Side-chain replacements in a minibinder against a bacterial DUF86 domain-containing protein

The starting design is a 64-residue minibinder with two helices at the interface. The second lays mostly nonpolar side chains against the target's helices, while the first runs along a target loop. Nothing here has been assayed: the structures and all effects on binding are computed.

Target: MSRDWTFFLEDILEAANKVLRYTNGLTLEAFQRDELVFDAVVRNLEIIGEAAKHLPRDVQEMMPEVEWSKAAAFRDVIAHGYFGLNVHIVWDVARN

Starting design: MKKKEKKELKKIAKKYKKKQDEAYEKYEESEDDEDKEDDLQYFVLGTAMFIAKALREFLKKILS

In silico complex, binder last:
Amino acid sequence: MSRDWTFFLEDILEAANKVLRYTNGLTLEAFQRDELVFDAVVRNLEIIGEAAKHLPRDVQEMMPEVEWSKAAAFRDVIAHGYFGLNVHIVWDVARN
Amino acid sequence: MKKKEKKELKKIAKKYKKKQDEAYEKYEESEDDEDKEDDLQYFVLGTAMFIAKALREFLKKILS
């Protein structure tokens, strides 16, 4: 039984809100030192990417400006570079 | 989802597209393997947040 895609939408929004909430009020220097916050941010970005893959194609086509096939590399990026994730990139994505 | 709501989501997604296009172009133009890996990280992770921001803005508009 396929899941209703609105649950994946809710997962995306909740994870994004957590990224913003966890980084709110931090400096880059504080973020660089806080392994717990860094891991939590990365985990929630991962959730967004995974949930986005489960959106139906007709939902994805509502945002054709997103390069969905190219964005599907999300898991490869995380798996390839777990210890090599650039903290400055993660910070910039989280705050901007 | 209604036809009118689909159009609104499309309009909002267009607003964030410039950043995604710039990030992907930088990734394609990178020649050094380390820079290319960083640029791919930026594109992929940034796209996740782009999707979330567009959807959040859309929901704010239809619920207001």

Target residues are always marked as such, and all others belong to the binder. Each candidate is made from the baseline, the best design up to that point, and compared with it.

(1) L59V is predicted to strengthen binding. In the second helix, leucine rests against target L13, whereas the shorter valine only grazes target L9 and L13. Nearby, I51 and A52 pick up contacts with target A52 and I48, respectively, so the smaller residue may let the helix settle closer. V59 enters the baseline.

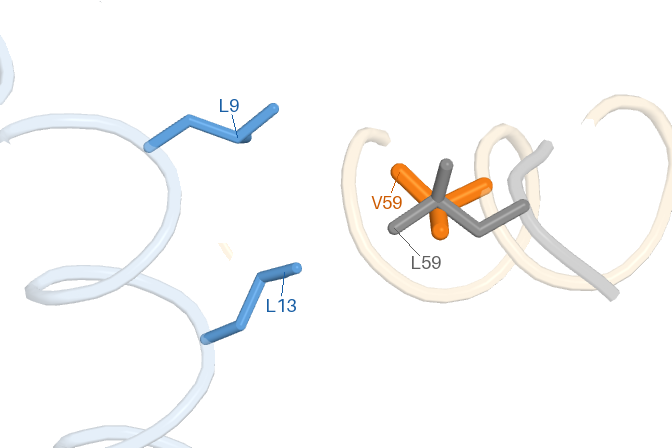
L59V beside target L9 and L13, with the old side chain gray, the new one orange and target residues blue. Only one of the repeated predictions is pictured each time, with dashes for its possible hydrogen bonds; only those that persist from model to model count as bonds in the text.

(2) With L9E+Y24F+L45V+L55M, predicted affinity is far lower. No reliable bound arrangement emerges, so the new contacts are unknown. In the baseline, L9 lies against target M62 and M63, and L45 and L55 also meet nonpolar partners. A charge at position 9 is a plausible liability, but the four replacements cannot be separated.

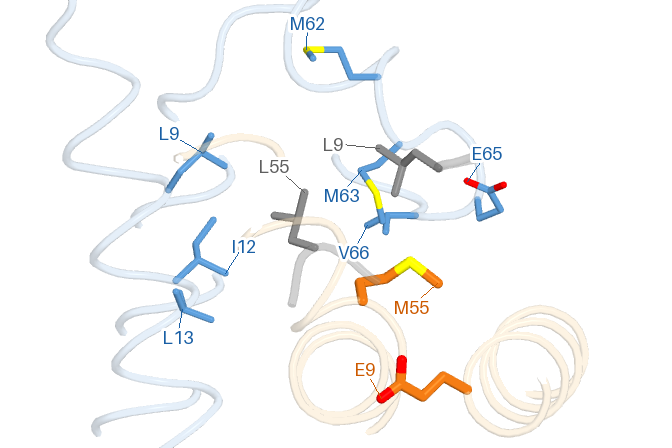
L55M and L9E with target L9, I12, L13, M62 and M63.

(3) L9Y+A13H+D38E+L55I underperforms in silico. E38 preserves the aspartate's contacts, and I55 keeps those of leucine while adding target L13. In the first helix, however, Y9 and H13 leave the target methionines and merely brush target E65. Rings may fit this stretch poorly, and a new salt bridge from K17 to target E67 does not rescue the candidate.

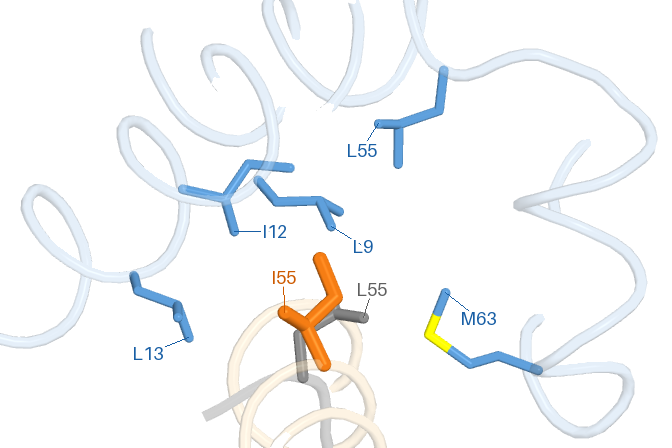
L55I among target L9, I12, L13 and M63.

(4) F43Y+V44I+A48I+A52G is predicted to boost binding. Alanine at position 48 reaches only target I48 and F74, but isoleucine also engages target L45, G49 and A71. Y43 sits more firmly on target K70, I44 retains target F74 and V77, and G52 makes only faint contact. Fuller occupation of the hydrophobic pocket at position 48 is a likely contributor, although it is not tested alone. All four are carried forward.

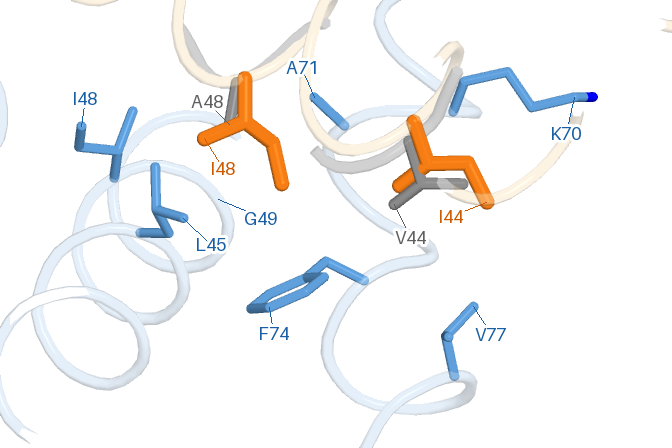
A48I and V44I with target L45, I48, G49, K70, A71, F74 and V77.

(5) For K14R+Y42I+T47W+M49F, the predicted effect is strongly negative. R14 stays peripheral, and I42 loses the tyrosine's contacts with target D92 and V93. W47 trades target A71 for target V66, E67 and K70, while F49 adds target A94. Because I48 also loses target G49, the large rings may be displacing the helix from its pocket.

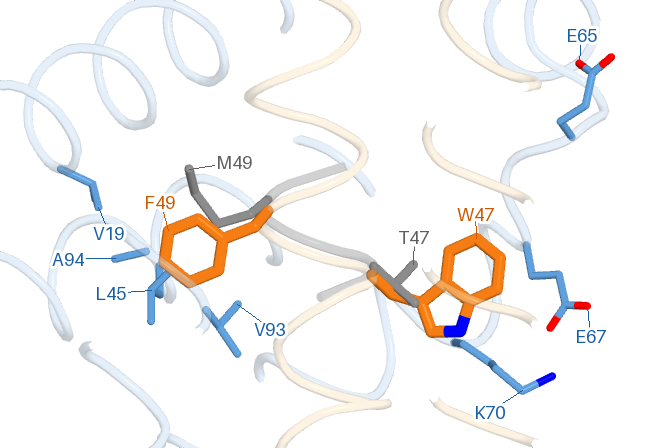
M49F and T47W near target V19, L45, E67, K70, V93 and A94.

(6) L55K is predicted to weaken binding. Leucine occupies a nonpolar patch formed by target L9, I12 and M63, whereas lysine lies only against target L13. The cost probably comes from vacating that patch, which offers no partner for a charged amine.

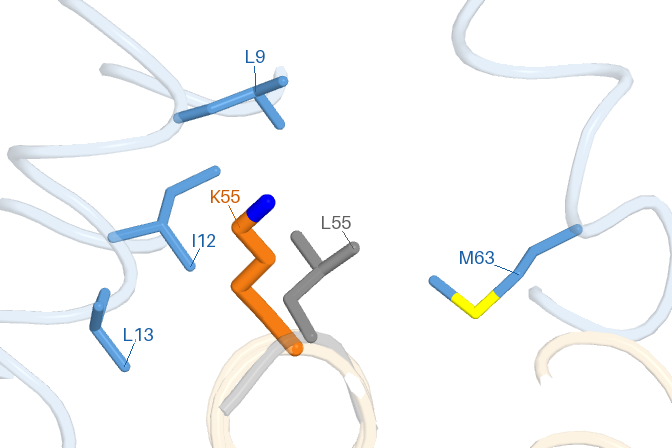
L55K with target L9, I12, L13 and M63.

(7) D38T+G52R+K53R+R56L is predicted to diminish binding sharply. The complex cannot be modelled with confidence. In the baseline, G52 faces target I12, A16 and I48, a nonpolar site where arginine would be hard to accommodate. R56L also removes the side chain that hydrogen-bonds to target N17. Either could contribute.

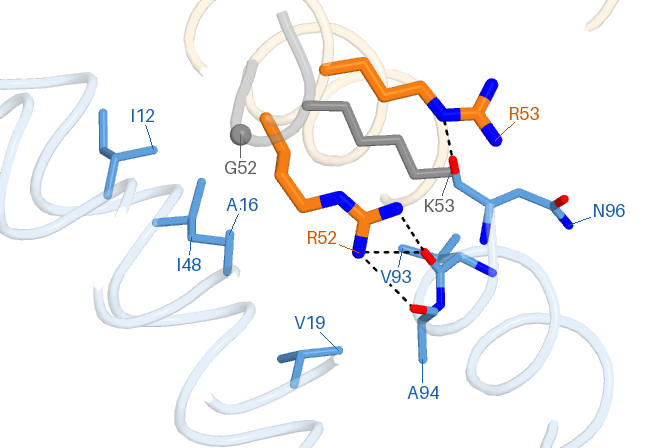
G52R and K53R with target I12, A16, I48, V93 and N96.

(8) I48V leaves predicted affinity essentially unchanged. Valine meets the same target residues as isoleucine: L45, I48, G49, A71 and F74. The pocket appears to accept either branched side chain, and the baseline keeps I48.

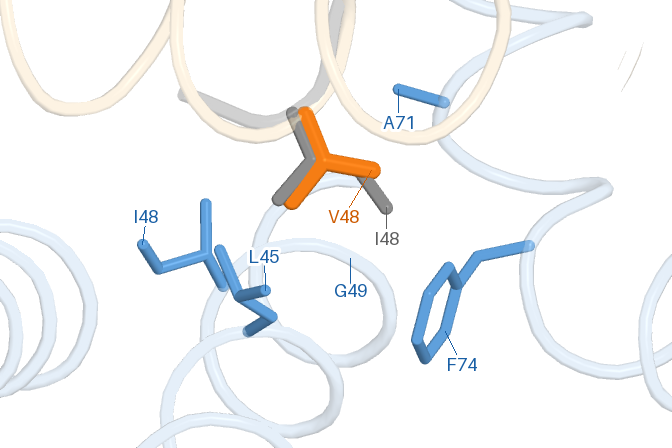
I48V among target L45, I48, G49, A71 and F74.

(9) A13G+T47A+M49F+G52A underperforms by a wide margin in silico. G13 loosens its hold on target M63 and E65, A47 still meets target A71, F49 again adds target A94, and A52 touches the target only lightly. The salt bridge from K10 to target E65 disappears, as does the contact between I48 and target L45. A looser first helix and crowding in the second could both be involved.

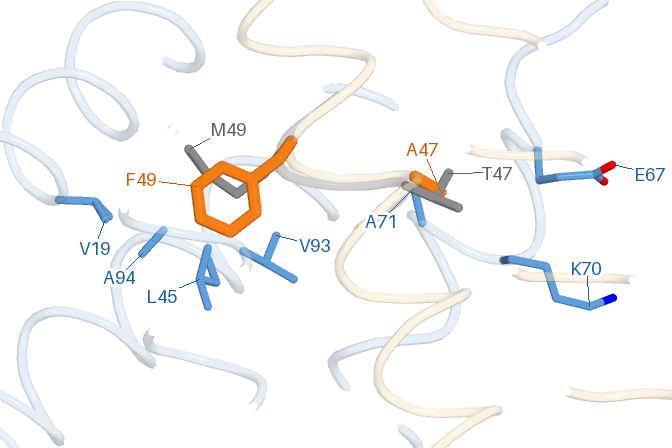
M49F and T47A near target V19, L45, A71, V93 and A94.

(10) Predicted affinity is much lower for K17N+T47D+G52S+R56E. D47 leaves target A71 for target V66 and the backbone of target E67, bringing a negative charge toward an acidic loop. N17 largely withdraws from target E65, S52 puts a polar group against target I48, and E56 loses the arginine's contacts with target N17 and L20. Mismatched charge and polarity are a reasonable reading of the combined result.

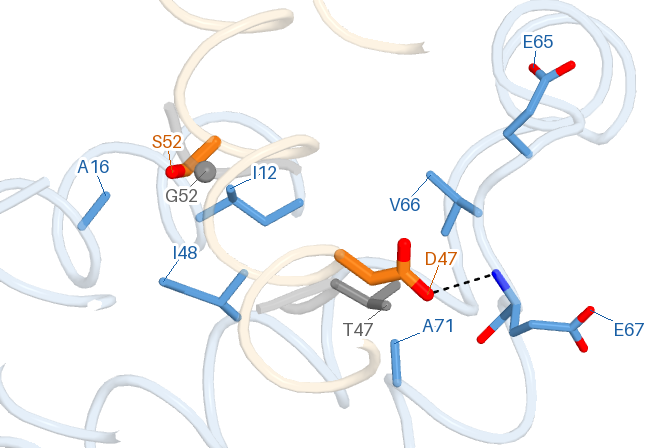
T47D and G52S with target I48, E65, V66, E67 and A71.

(11) The predicted effect of Y42Q is neutral. Tyrosine covers target I89, D92 and V93. Glutamine keeps target I89 and hydrogen-bonds to target D92, which may offset the lost ring packing. Y42 stays in the baseline.

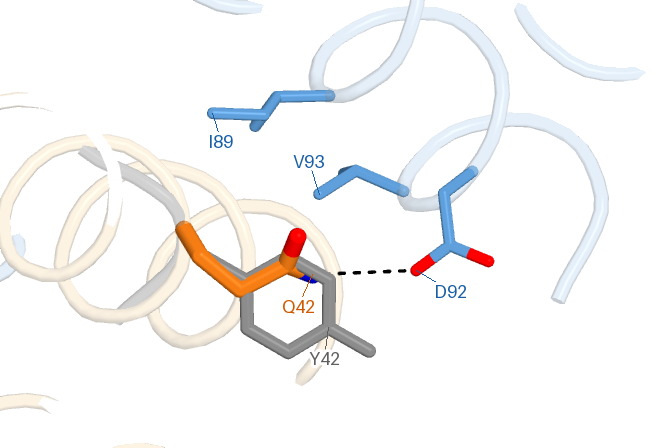
Y42Q beside target I89, D92 and V93.

(12) D38L outperforms the baseline in silico. In the second helix, the aspartate lies against target I89, having lost its original hydrogen bond to target N86 in candidate 4. Leucine packs against both residues. Exchanging a carboxylate for a nonpolar group beside an isoleucine probably makes this surface easier to bury. L38 is carried forward.

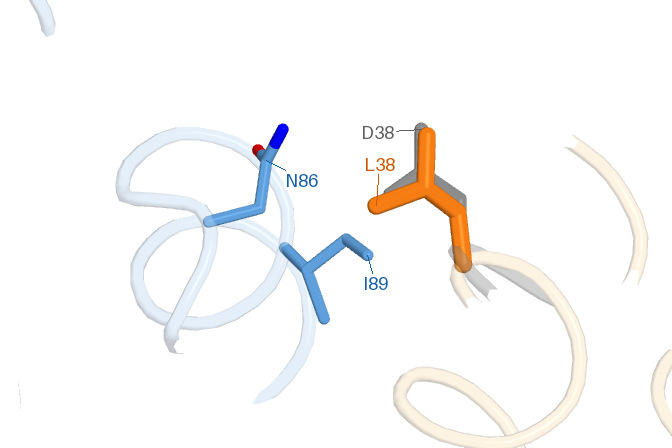
D38L with target N86 and I89.

(13) K14N+K17Y+L45V+K53Y is predicted to weaken binding greatly. N14 has no stable contact, Y17 remains on target E65, and V45 keeps target F74 and V93 while adding target I89. Y53 rests on target L20 and hydrogen-bonds to the backbone of target A94, where lysine bonds to that of target V93. These modest shifts do not account for so large a drop.

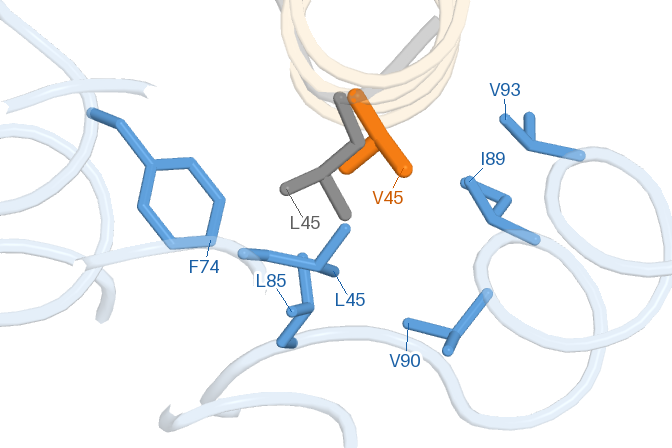
L45V among target F74, I89 and V93.

(14) K53L is predicted to diminish binding. Leucine gains contact with target L20 but cannot reproduce the lysine's hydrogen bond to the backbone of target V93. The distant salt bridge from K10 to target E65 is also lost. A long, charged donor seems better suited to this edge than extra nonpolar packing.

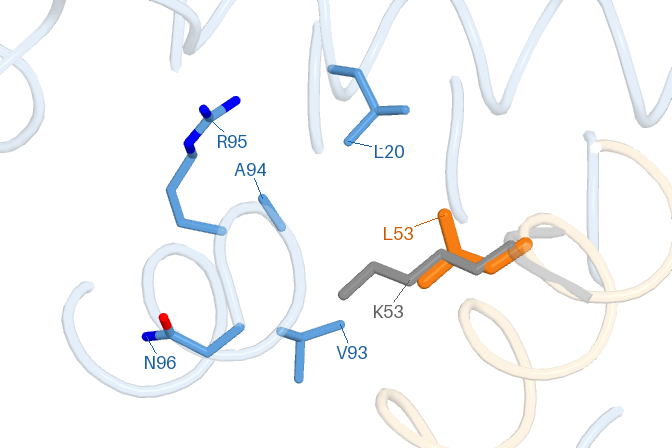
K53L near target L20, V93 and N96.

(15) K10F+K17L+Q41E+R56L has a large negative predicted effect. F10 and L17 still touch target E65, but neither offers it a positive charge. E41 retains its packing and the hydrogen bond to the backbone of target N86, yet loses the one to target G84, probably because a carboxylate lacks glutamine's donor. L56 contacts target L13, A16 and N17 without hydrogen-bonding. Several polar links thus disappear together, and their individual costs are unknown.

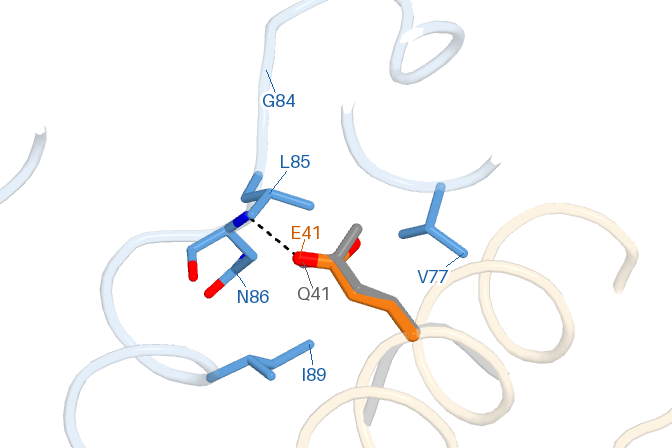
Q41E with target V77, G84, L85, N86 and I89.

(16) With K14N, predicted affinity is about the same. Both side chains only skim target E65 from the first helix. This suggests that the replacement is not, by itself, the cause of the drop in candidate 13. K14 is retained.

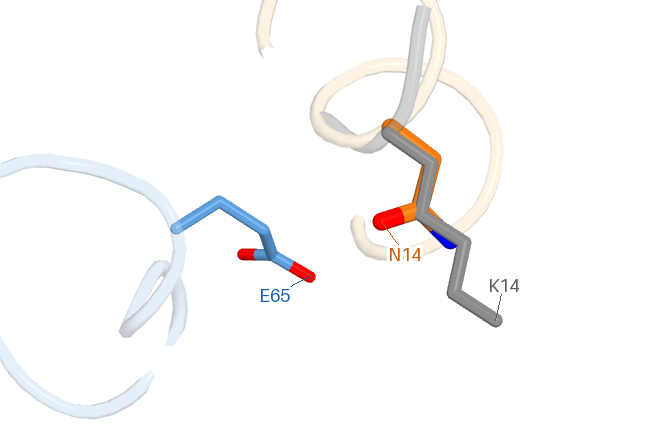
K14N beside target E65.

(17) The predicted effect of A13G is negative. Alanine's methyl group nestles against target M63 and E65, which glycine hardly reaches, and the salt bridge from K10 is lost. Glycine also favors helices less than alanine does, so both packing and first-helix stability may suffer.

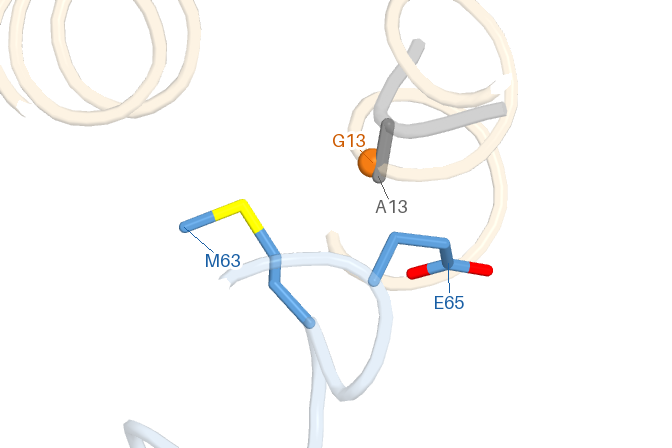
A13G with target M63 and E65.

The best design overall is candidate 12, which carries D38L+F43Y+V44I+A48I+A52G+L59V. Its modelled interface is confident, and its predicted affinity is far higher than that of the starting design.

Final design: MKKKEKKELKKIAKKYKKKQDEAYEKYEESEDDEDKELDLQYYILGTIMFIGKALREFVKKILS

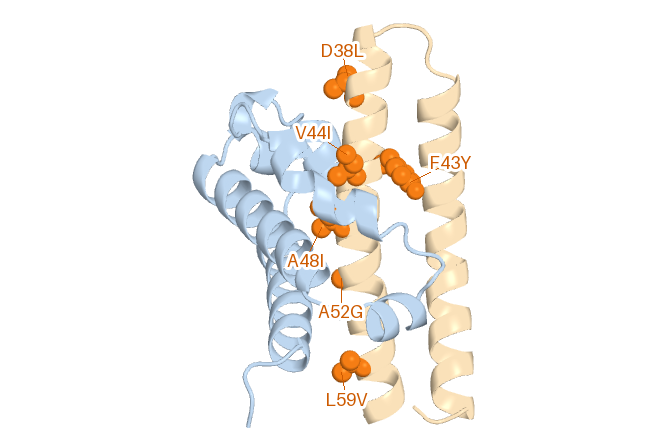
The final complex, with the target pale blue, the binder pale orange and side chains that differ from the start shown as orange spheres.

For this target, the predictions favor a nonpolar second-helix face built around I44, L45, I48, M49, I51 and L55. Position 48 takes isoleucine or valine, and position 55 does better with leucine than lysine. At the ends of this face, leucine is preferred to aspartate at 38 and valine to leucine at 59. On the first helix, L9 and the small methyl group of A13 cover the target's methionine patch, and glycine at 13 is disfavored.

Around that core, the predictions favor keeping polar partners: K53 for the target backbone and, on evidence from combined replacements only, Q41 for the backbone of target G84 and N86, R56 for target N17, and K10 and K17 beside target E65. Position 14 tolerates asparagine and position 42 glutamine. Large rings at 47 or 49, an acid at 47, and charged or polar residues at 52 are best avoided, with the caveat that each appears only alongside other replacements.